# A minibinder against a phosphotransferase EIIB domain

The target is the phosphotransferase system EIIB component type 2/3 domain-containing protein of Vagococcus acidifermentans.

Target sequence: MIESRMPVSTEKIKQIVVVCYSGMATSAMGASILSRLCKEAGVDLPIHYQSVWQVDDDEGLLVVTQPELMQLAHERLPKAQTYVVANGLDYAGYAALAAMLSCPQTES

Starting binder sequence: SNRDRKAVRGFFEMVLENGEDPEEVAEQWEESIEEMEEMIDELEERLEEEDGEDYEEIEEMFEMIRKEYRVDKKLFRIFEKLVEEYKNQ

Modelled complex:
């Protein structure tokens, strides 16, 4: 099956933030997983975790979110790009993101 | 579960790699859990008072926070054990 994912413009991304409601355990686990995968893939971008309520919107930001927070993230962070994982421990979702980031593509 | 323990160990290792104090992180995590408990209590009170159009929105937020809270508490218990092991080295 060939799935069309929403394009992520990797050239514009300067930092990554993994979010959840509280900004603690769930997003922290996700940031840890993604950080390891990115390090293994040679991706050198800052990766943070934070409450969705505390993130500062920016054009260079990639927000990694769960489905429950997708609408809120879009409303609060209209400049940022968004990537959705199934849950805080979605290794496959984080791995796909790390792979995408390691293969620079421009989609403008 | 074994997957949960691996994830929490990975985060614990990241805390150490970043030069952060695991005990301080545990304190922040516990404080976050307490804040979620307070929000859950507040939303329960609002649900008791709400009988109009906002009920479904409040209920959705309540269930979302409860789901995250349950996961956070479970993972925190694992993290606490790692902190205790670290202190006893």
């Amino acid at each position: 099956m060939i799935e069309s994912r929403m394009p992520v413009s990797t050239e514009k991304i300067k930092q990554i933030v993994v979010v959840c409601y509280s900004g603690m355990a769930t997003s922290a686990m996700g940031a840890s997983i993604l950080s390891r995968l990115c390090k293994e893939a040679g991706v050198d971008l800052p990766i943070h975790y934070q409450s969705v309520w505390q993130v500062d919107d920016d054009e260079g930001l990639l927000v990694v979110t769960q489905p429950e927070l997708m609408q809120l993230a879009h409303e609060r962070l209209p400049k940022a790009q968004t990537y959705v994982v199934a849950n805080g421990l979605d290794y496959a979702g984080y791995a796909a993101l790390a792979a995408m980031l390691s293969c620079p593509q421009t989609e403008s | 579960s074994n997957r949960d323990r691996k994830a929490v160990r990975g985060f614990f290792e990241m805390v150490l790699e970043n030069g952060e104090d695991p005990e301080e992180v545990a304190e922040q995590w516990e404080e976050s859990i307490e804040e979620m408990e307070e929000m859950i209590d507040e939303l329960e009170e609002r649900l008791e008072e709400e009988d109009g159009e906002d009920y479904e929105e409040i209920e959705e937020m309540f269930e979302m926070i409860r789901k995250e809270y349950r996961v956070d508490k479970k993972l925190f218990r694992i993290f606490e054990k790692l902190v205790e092991e670290y202190k006893n080295q």

All structures and binding effects described here are computed predictions, not experimental measurements.

## Around target Met24 and Ala25

The first mutant changes Val25 to Ile and Trp29 to Phe in binder helix 2. Val25 grazes target Met24, while Trp29 lies against target Met24, Ala25 and Met29. The mutant is predicted to roughly preserve affinity, so the starting design remains the current lead. Ile25 stays peripheral, and Phe29 gives up target Met29. Binder Val8 now meets that methionine, and binder Ser32 and Asp72 gain hydrogen bonds, which may compensate.

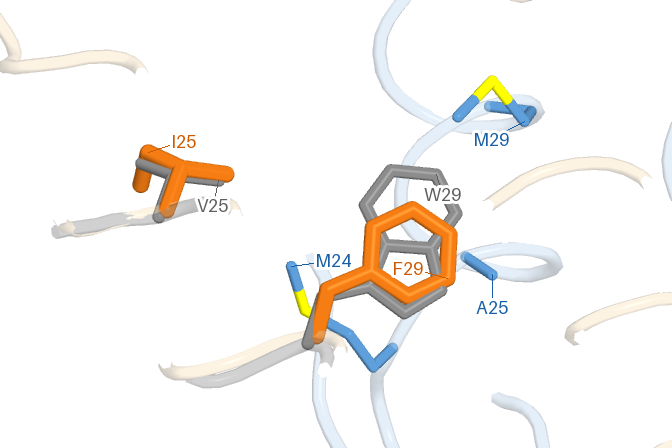
Val25 to Ile and Trp29 to Phe beside target Met24, Ala25 and Met29, with old side chains gray, new ones orange and target residues blue. The close-ups each come from a single predicted structure, whose polar contacts are dashed; the discussion ignores those that don't recur across predictions.

Trp29 to Tyr alters the same aromatic contact on its own. Predicted affinity stands about level with that of the current lead, which is retained. Tyrosine keeps target Met24 and Ala25, again leaving target Met29 to binder Val8. A smaller ring apparently covers this nonpolar patch adequately.

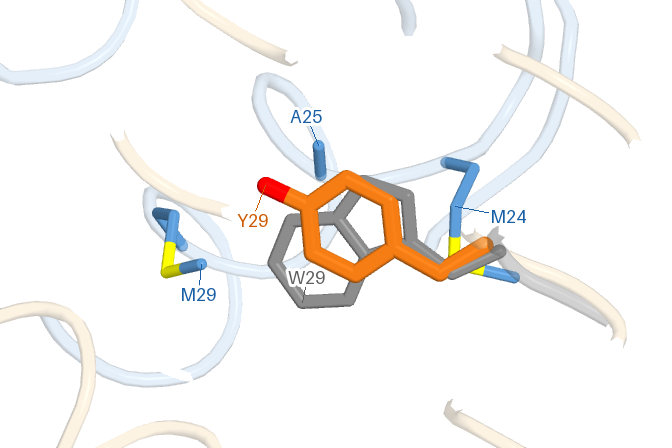
Trp29 to Tyr beside target Met24, Ala25 and Met29.

The next mutant combines Ala7 to Trp and Gly10 to Glu in helix 1 with Asp72 to Val in helix 3. Ala7 brushes target Met29 and Leu89, the Gly10 backbone hydrogen-bonds to target Ser32, and Asp72 bonds to target Ser22 and Thr26 while touching Ala25. Predicted binding is greatly reduced, and the binder cannot be placed reliably. Crowding and lost hydrogen bonds are both plausible causes, but cannot be separated.

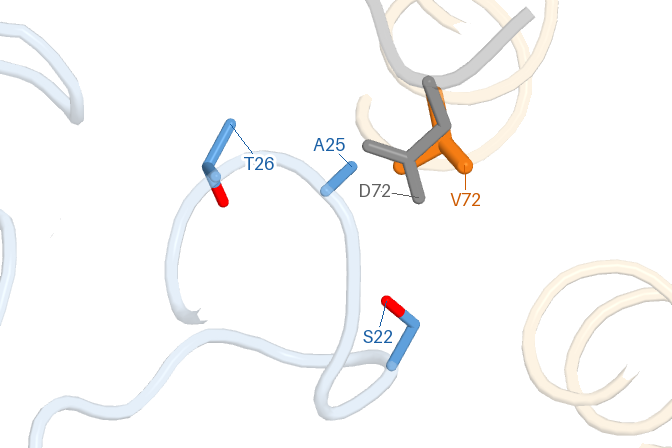
Asp72 to Val near target Ser22, Ala25 and Thr26.

## Along the target helix and its neighboring loops

Glu13 to Asp, Met14 to Trp and Glu59 to Leu come together. In helix 1, Glu13 skims target Arg36 and Met14 rests on target Ser32; Glu59, in helix 3, has no stable partner. The mutant is predicted to enhance affinity and becomes the current lead. Trp14 spreads over target Ala31, Ser32, Ser35 and Tyr49 and hydrogen-bonds to Ser35, although the backbone bonds from binder Gly10 and Phe11 to target Ser32 disappear. Since Asp13 and Leu59 make no lasting contact, the broad indole with its NH donor is a likely contributor, though this mutant does not isolate it.

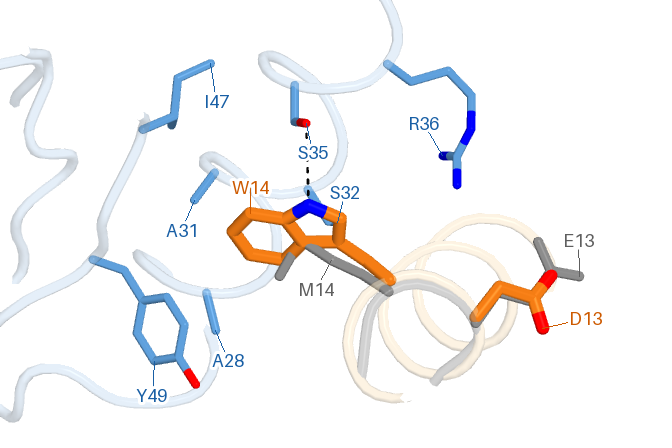
Met14 to Trp and Glu13 to Asp near target Ala31, Ser32, Ser35, Arg36 and Tyr49.

Helix 3 next receives Met61 to Gly, Ile65 to Met and Asp72 to Glu. Met61 has no steady partner here, Ile65 touches target Tyr21, and Asp72 meets target Ala25 and bonds to Thr26. Computed affinity stands far below that of the current lead. Met65 and Glu72 keep those partners, with the bond now going to the Thr26 backbone, but binder Phe11 loses target Tyr49 and binder Trp29 loses target Met29. Glycine may loosen the helix, or the longer side chains may shift the fit.

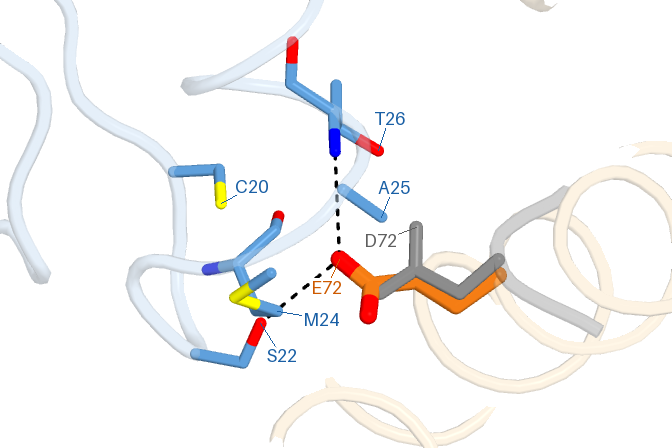
Asp72 to Glu near target Ser22, Ala25 and Thr26.

Ala7 to Ser adds a hydroxyl where the binder lightly touches target Met29 and Leu89. The prediction is a worse binder. Ser7 keeps both glancing contacts, while binder Trp29 parts from target Met29. A polar group may be poorly accommodated between these hydrophobic side chains.

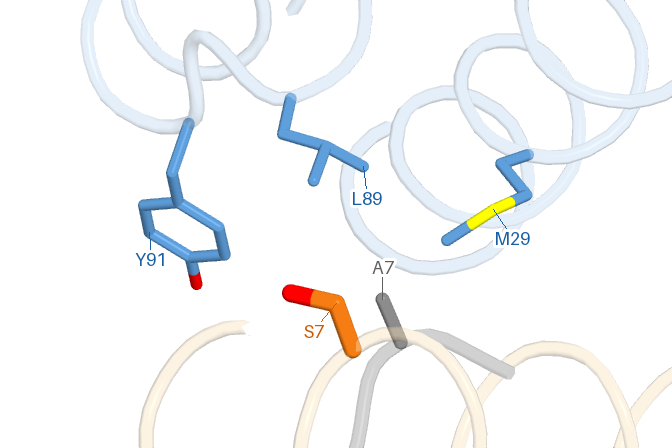
Ala7 to Ser near target Met29, Leu89 and Tyr91.

Phe11 to Ile replaces a helix 1 ring that sits against target Ala28, Met29, Ser32 and Tyr49. The mutation is predicted to lower affinity sharply, and no dependable bound arrangement emerges. A shorter, branched side chain probably cannot span the surface that the flat ring covers.

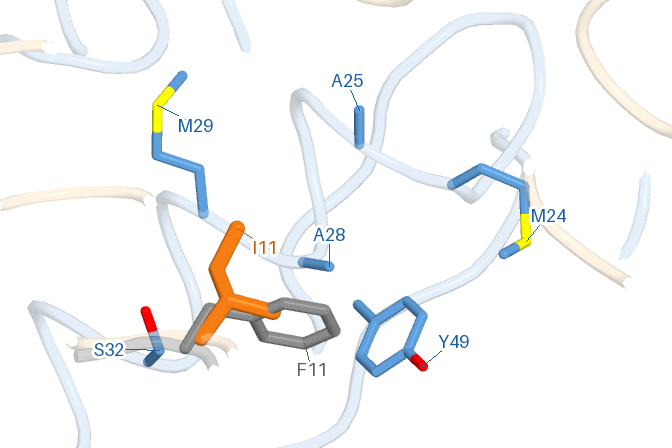
Phe11 to Ile near target Ala28, Met29, Ser32 and Tyr49.

Ala7 to Phe is paired with Met64 to Arg. Ala7 just reaches target Met29 and Leu89, while Met64, in helix 3, contacts target Tyr21, Glu68 and Leu69. Modelled affinity falls far below that of the current lead. Phe7 makes fuller contact with its neighbors, but Arg64 retains only target Glu68. Binder Lys67 loses its salt bridge to that glutamate, and binder Asp72 its bond to target Thr26. Either bulky replacement could be disturbing the fit of helix 3.

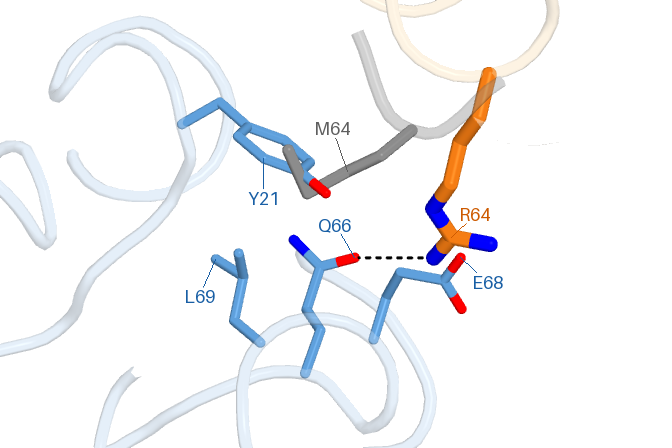
Met64 to Arg near target Tyr21, Glu68 and Leu69.

Another mutant joins Phe11 to Glu, Trp14 to Val and Glu20 to Val. The two rings cover the target helix around Ser32, along with target Tyr49, which the binder's loop residue Glu20 grazes. Binding is predicted to be greatly reduced, and the binder's placement is uncertain. Removing both rings while putting a charge against a largely nonpolar surface is the likely cause.

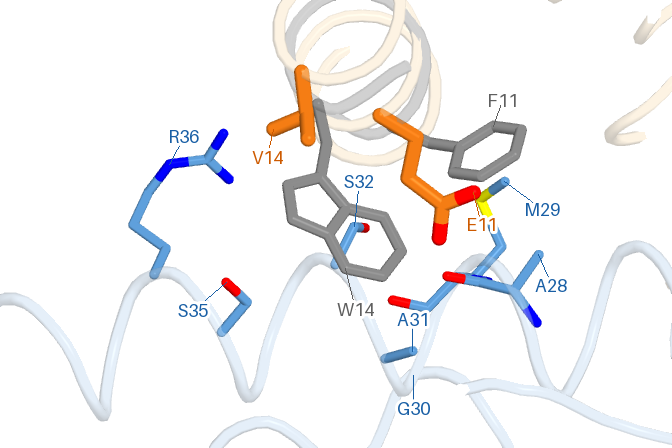
Phe11 to Glu and Trp14 to Val, laid onto the earlier design's pose, near target Ala28, Met29, Ser32 and Ser35.

Trp14 to Ala, alone, removes the indole from target Ala31, Ser32, Ser35 and Tyr49. The computed result is a far worse binder. Ala14 scarcely reaches target Ser32 and offers no side-chain bond to Ser35. This supports the inference that tryptophan supplies the earlier gain.

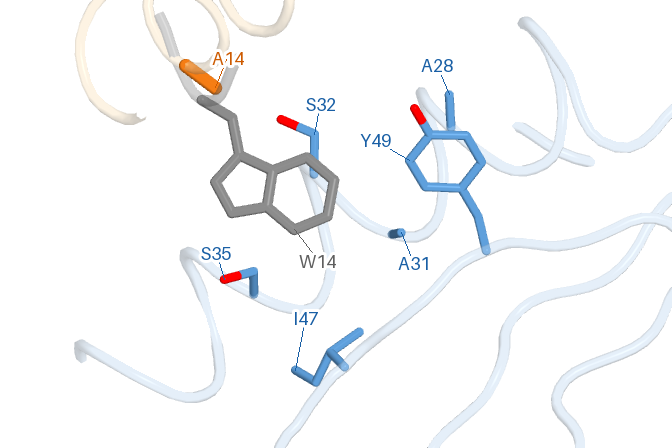
Trp14 to Ala near target Ala31, Ser32, Ser35 and Tyr49.

## Target Tyr21, Met29 and Leu89

Met64 to Asn shortens the side chain lying against target Tyr21, Glu68 and Leu69. The mutation is predicted to enhance affinity and is carried forward. Asn64 keeps target Tyr21 and Glu68 but not Leu69, and the salt bridge from binder Lys67 disappears. A small amide may suit this partly polar site, but the contacts do not explain the gain.

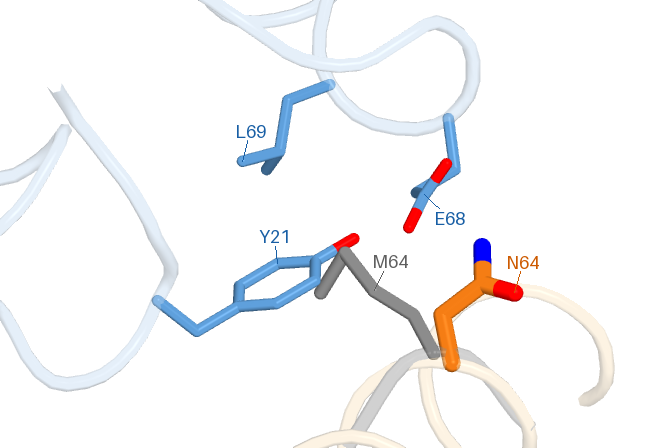
Met64 to Asn beside target Tyr21, Glu68 and Leu69.

Val8 to Leu, Phe11 to Leu and Met36 to Ile follow. Val8 brushes target Met29, Phe11 spans target Ala28, Met29, Ser32 and Tyr49, and Met36, in helix 2, rests on target Ser22. Expected affinity stands far below that of the current lead. Ile36 keeps its partner, and binder Leu8 and Ala7 settle against target Met29. However, Leu11 and binder Trp29 both lose that methionine, and Leu11 also misses target Tyr49. The added aliphatic contacts seem a poor substitute for the aromatic ones.

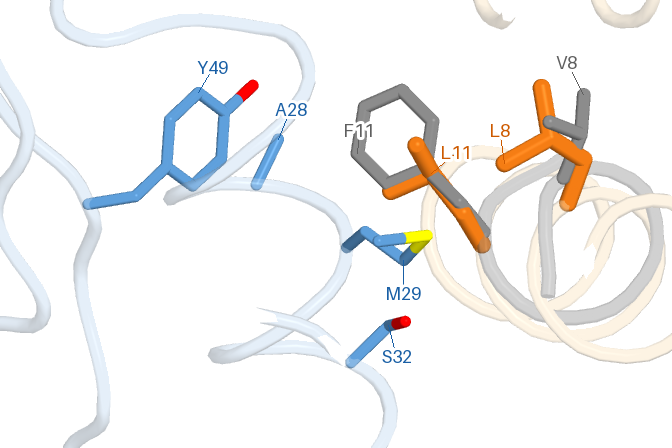
Phe11 to Leu and Val8 to Leu near target Ala28, Met29, Ser32 and Tyr49.

Asp4 to Phe, in helix 1, accompanies Met36 to Ser. Asp4 only skims target Leu89, while Met36 contacts target Ser22. The prediction is a better binder, and both mutations enter the current lead. Phe4 lies against the leucine, whereas Ser36 keeps only a faint contact with the serine. Exchanging a charge for a ring beside leucine plausibly helps, although neither mutation is tested alone.

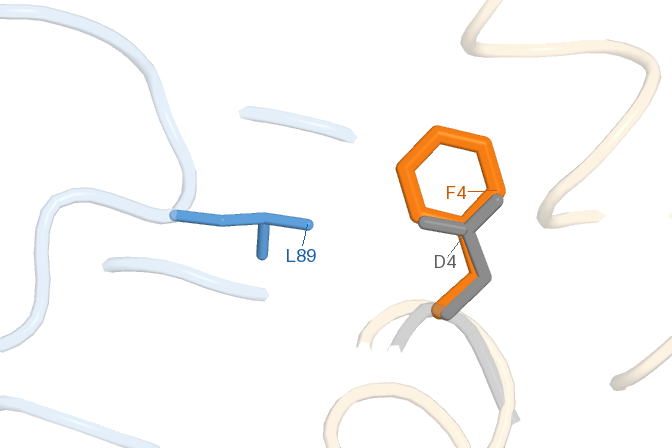
Asp4 to Phe beside target Leu89.

Phe11 to Ile recurs in this new background, where the ring still meets target Ala28, Met29, Ser32 and Tyr49. It is predicted to lower affinity. Ile11 holds only target Ala28 and Met29. Binder Trp29 trades target Met29 for Ala28 and a hydrogen bond to Tyr49, binder Ala7 gains target Met29, and binder Asp72 leaves target Ala25. The rearrangement apparently cannot make up for the missing ring.

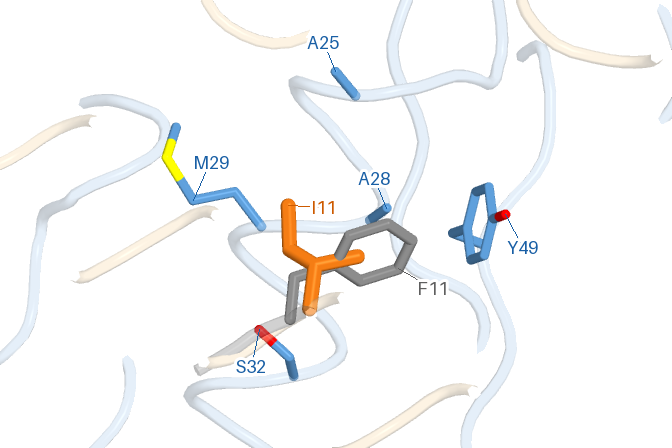
Phe11 to Ile near target Ala25, Ala28, Met29, Ser32 and Tyr49.

## The loop at target Ser22 and the surrounding surface

Arg3 to Val, Trp29 to Tyr and Glu68 to Asp involve all three binder helices. Arg3 grazes target Leu89, and Trp29 covers target Met24, Ala25 and Met29. Binder Glu68 nestles against target Cys20 and Tyr21, hydrogen-bonding to the backbone of Tyr21 and Ser22 and to the Ser22 hydroxyl. Modelled binding is reduced. Val3 stays marginal, Tyr29 cedes target Met29 to binder Val8, and binder Met61 loses a contact with target Trp53. Asp68 loses the loop bonds and sits near the like charge of target Glu68. Because Tyr29 alone is tolerated earlier, the shortened acid is the main suspect.

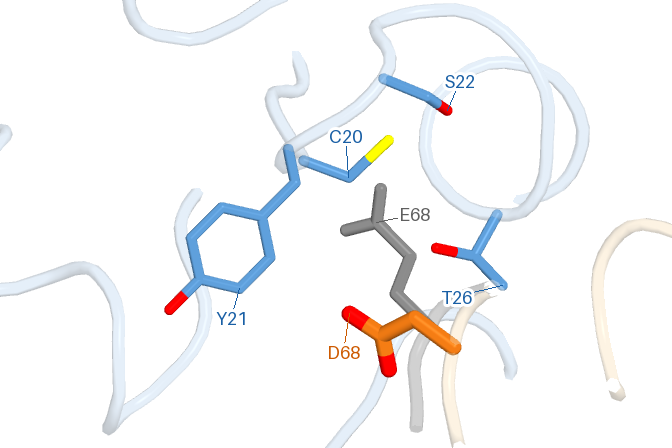
Binder Glu68 to Asp near target Cys20, Tyr21, Ser22 and Thr26.

Glu35 to Lys and Glu45 to Arg reverse two helix 2 charges that have no steady partner on the target. No real change in binding is predicted, and the current lead stays. Neither new side chain engages the target, which probably explains the tolerance, though binder Asp72 loses a bond to target Ser22.

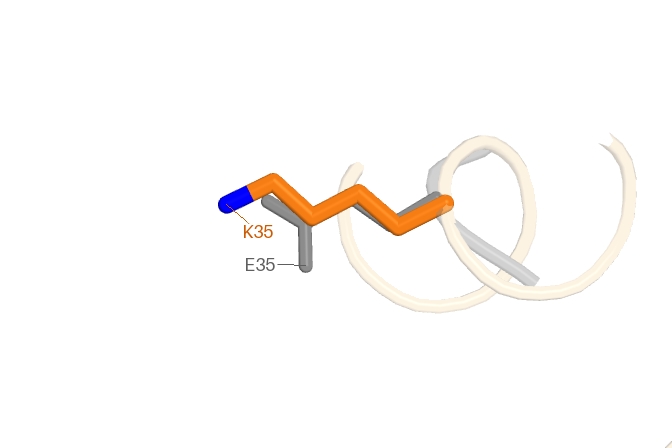
Glu35 to Lys, with no target residue close enough to be drawn.

Arg3 to Met and Phe4 to Leu both face target Leu89, which Arg3 touches lightly and Phe4 more fully. The mutant is predicted to roughly preserve affinity and is not adopted. Met3 now rests on the target leucine while Leu4 just reaches it, suggesting that either position can provide the hydrophobic cover.

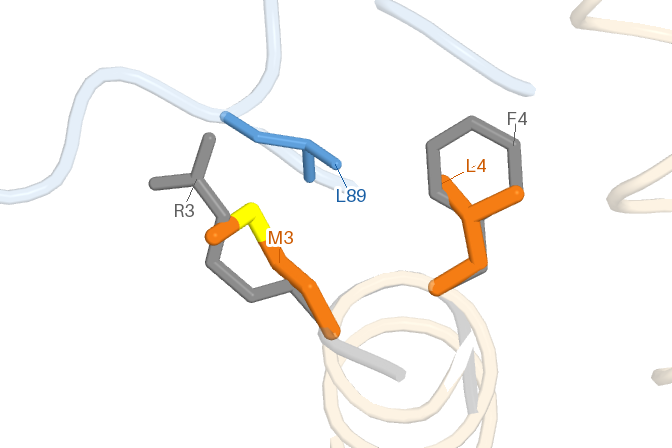
Arg3 to Met and Phe4 to Leu beside target Leu89.

Trp14 to Ala is combined with Ser32 to His in binder helix 2. Trp14 covers target Ala31, Ser32, Ser35 and Tyr49, and binder Ser32 touches target Met24. Predicted affinity stands far below that of the current lead. His32 keeps the methionine contact and adds a bond to the backbone of target Ser22, but Ala14 merely brushes target Ser32. The new bond seems unable to offset the loss of the indole.

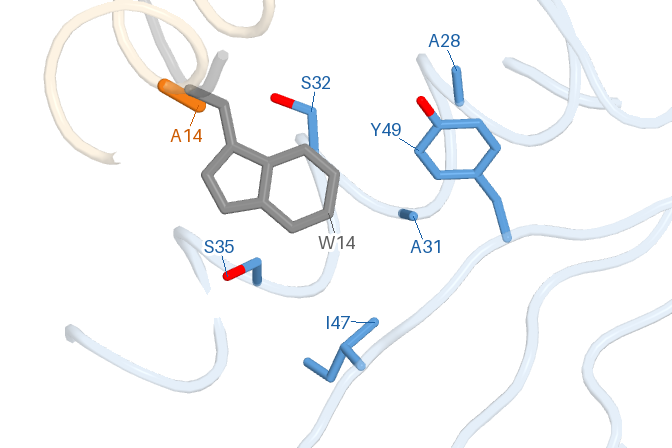
Trp14 to Ala beside target Ala31, Ser32, Ser35 and Tyr49.

## The interface as a whole

The best design carries Asp4 to Phe, Glu13 to Asp, Met14 to Trp, Met36 to Ser, Glu59 to Leu and Met64 to Asn. It is predicted to bind far better than the starting design, and its interface is modelled with confidence.

Final binder sequence: SNRFRKAVRGFFDWVLENGEDPEEVAEQWEESIEESEEMIDELEERLEEEDGEDYEEILEMFENIRKEYRVDKKLFRIFEKLVEEYKNQ

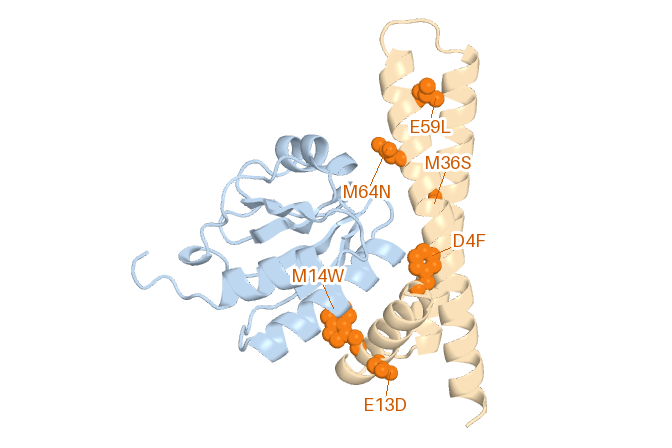
The final complex, with the target pale blue, the binder pale orange and side chains that differ from the start as orange spheres.

The predictions chiefly favor large aromatic side chains, binder Phe11 and Trp14, against the target helix from Ala28 to Ser35 and the adjacent Tyr49. Binder position 29, over target Met24 and Ala25, accepts Trp, Phe or Tyr. Target Leu89 appears to prefer a hydrophobic partner at binder position 3 or 4.

Around the target's Ser22 loop, the predictions favor keeping binder Glu68 and Asp72 as hydrogen-bond acceptors at their original lengths, although both are changed only alongside other mutations. Binder Ile65 and a compact Asn64 cover target Tyr21, while binder Met61, Val71 and Leu75 add nonpolar contact with target Trp53, Thr26 and Ala25, respectively.

The changes to avoid, on these predictions, are removing the ring at binder position 11 or 14 and making Ala7 polar. Less certainly, the same applies to bulk at position 7, glycine at 61, arginine at 64 and resizing either acid at the loop.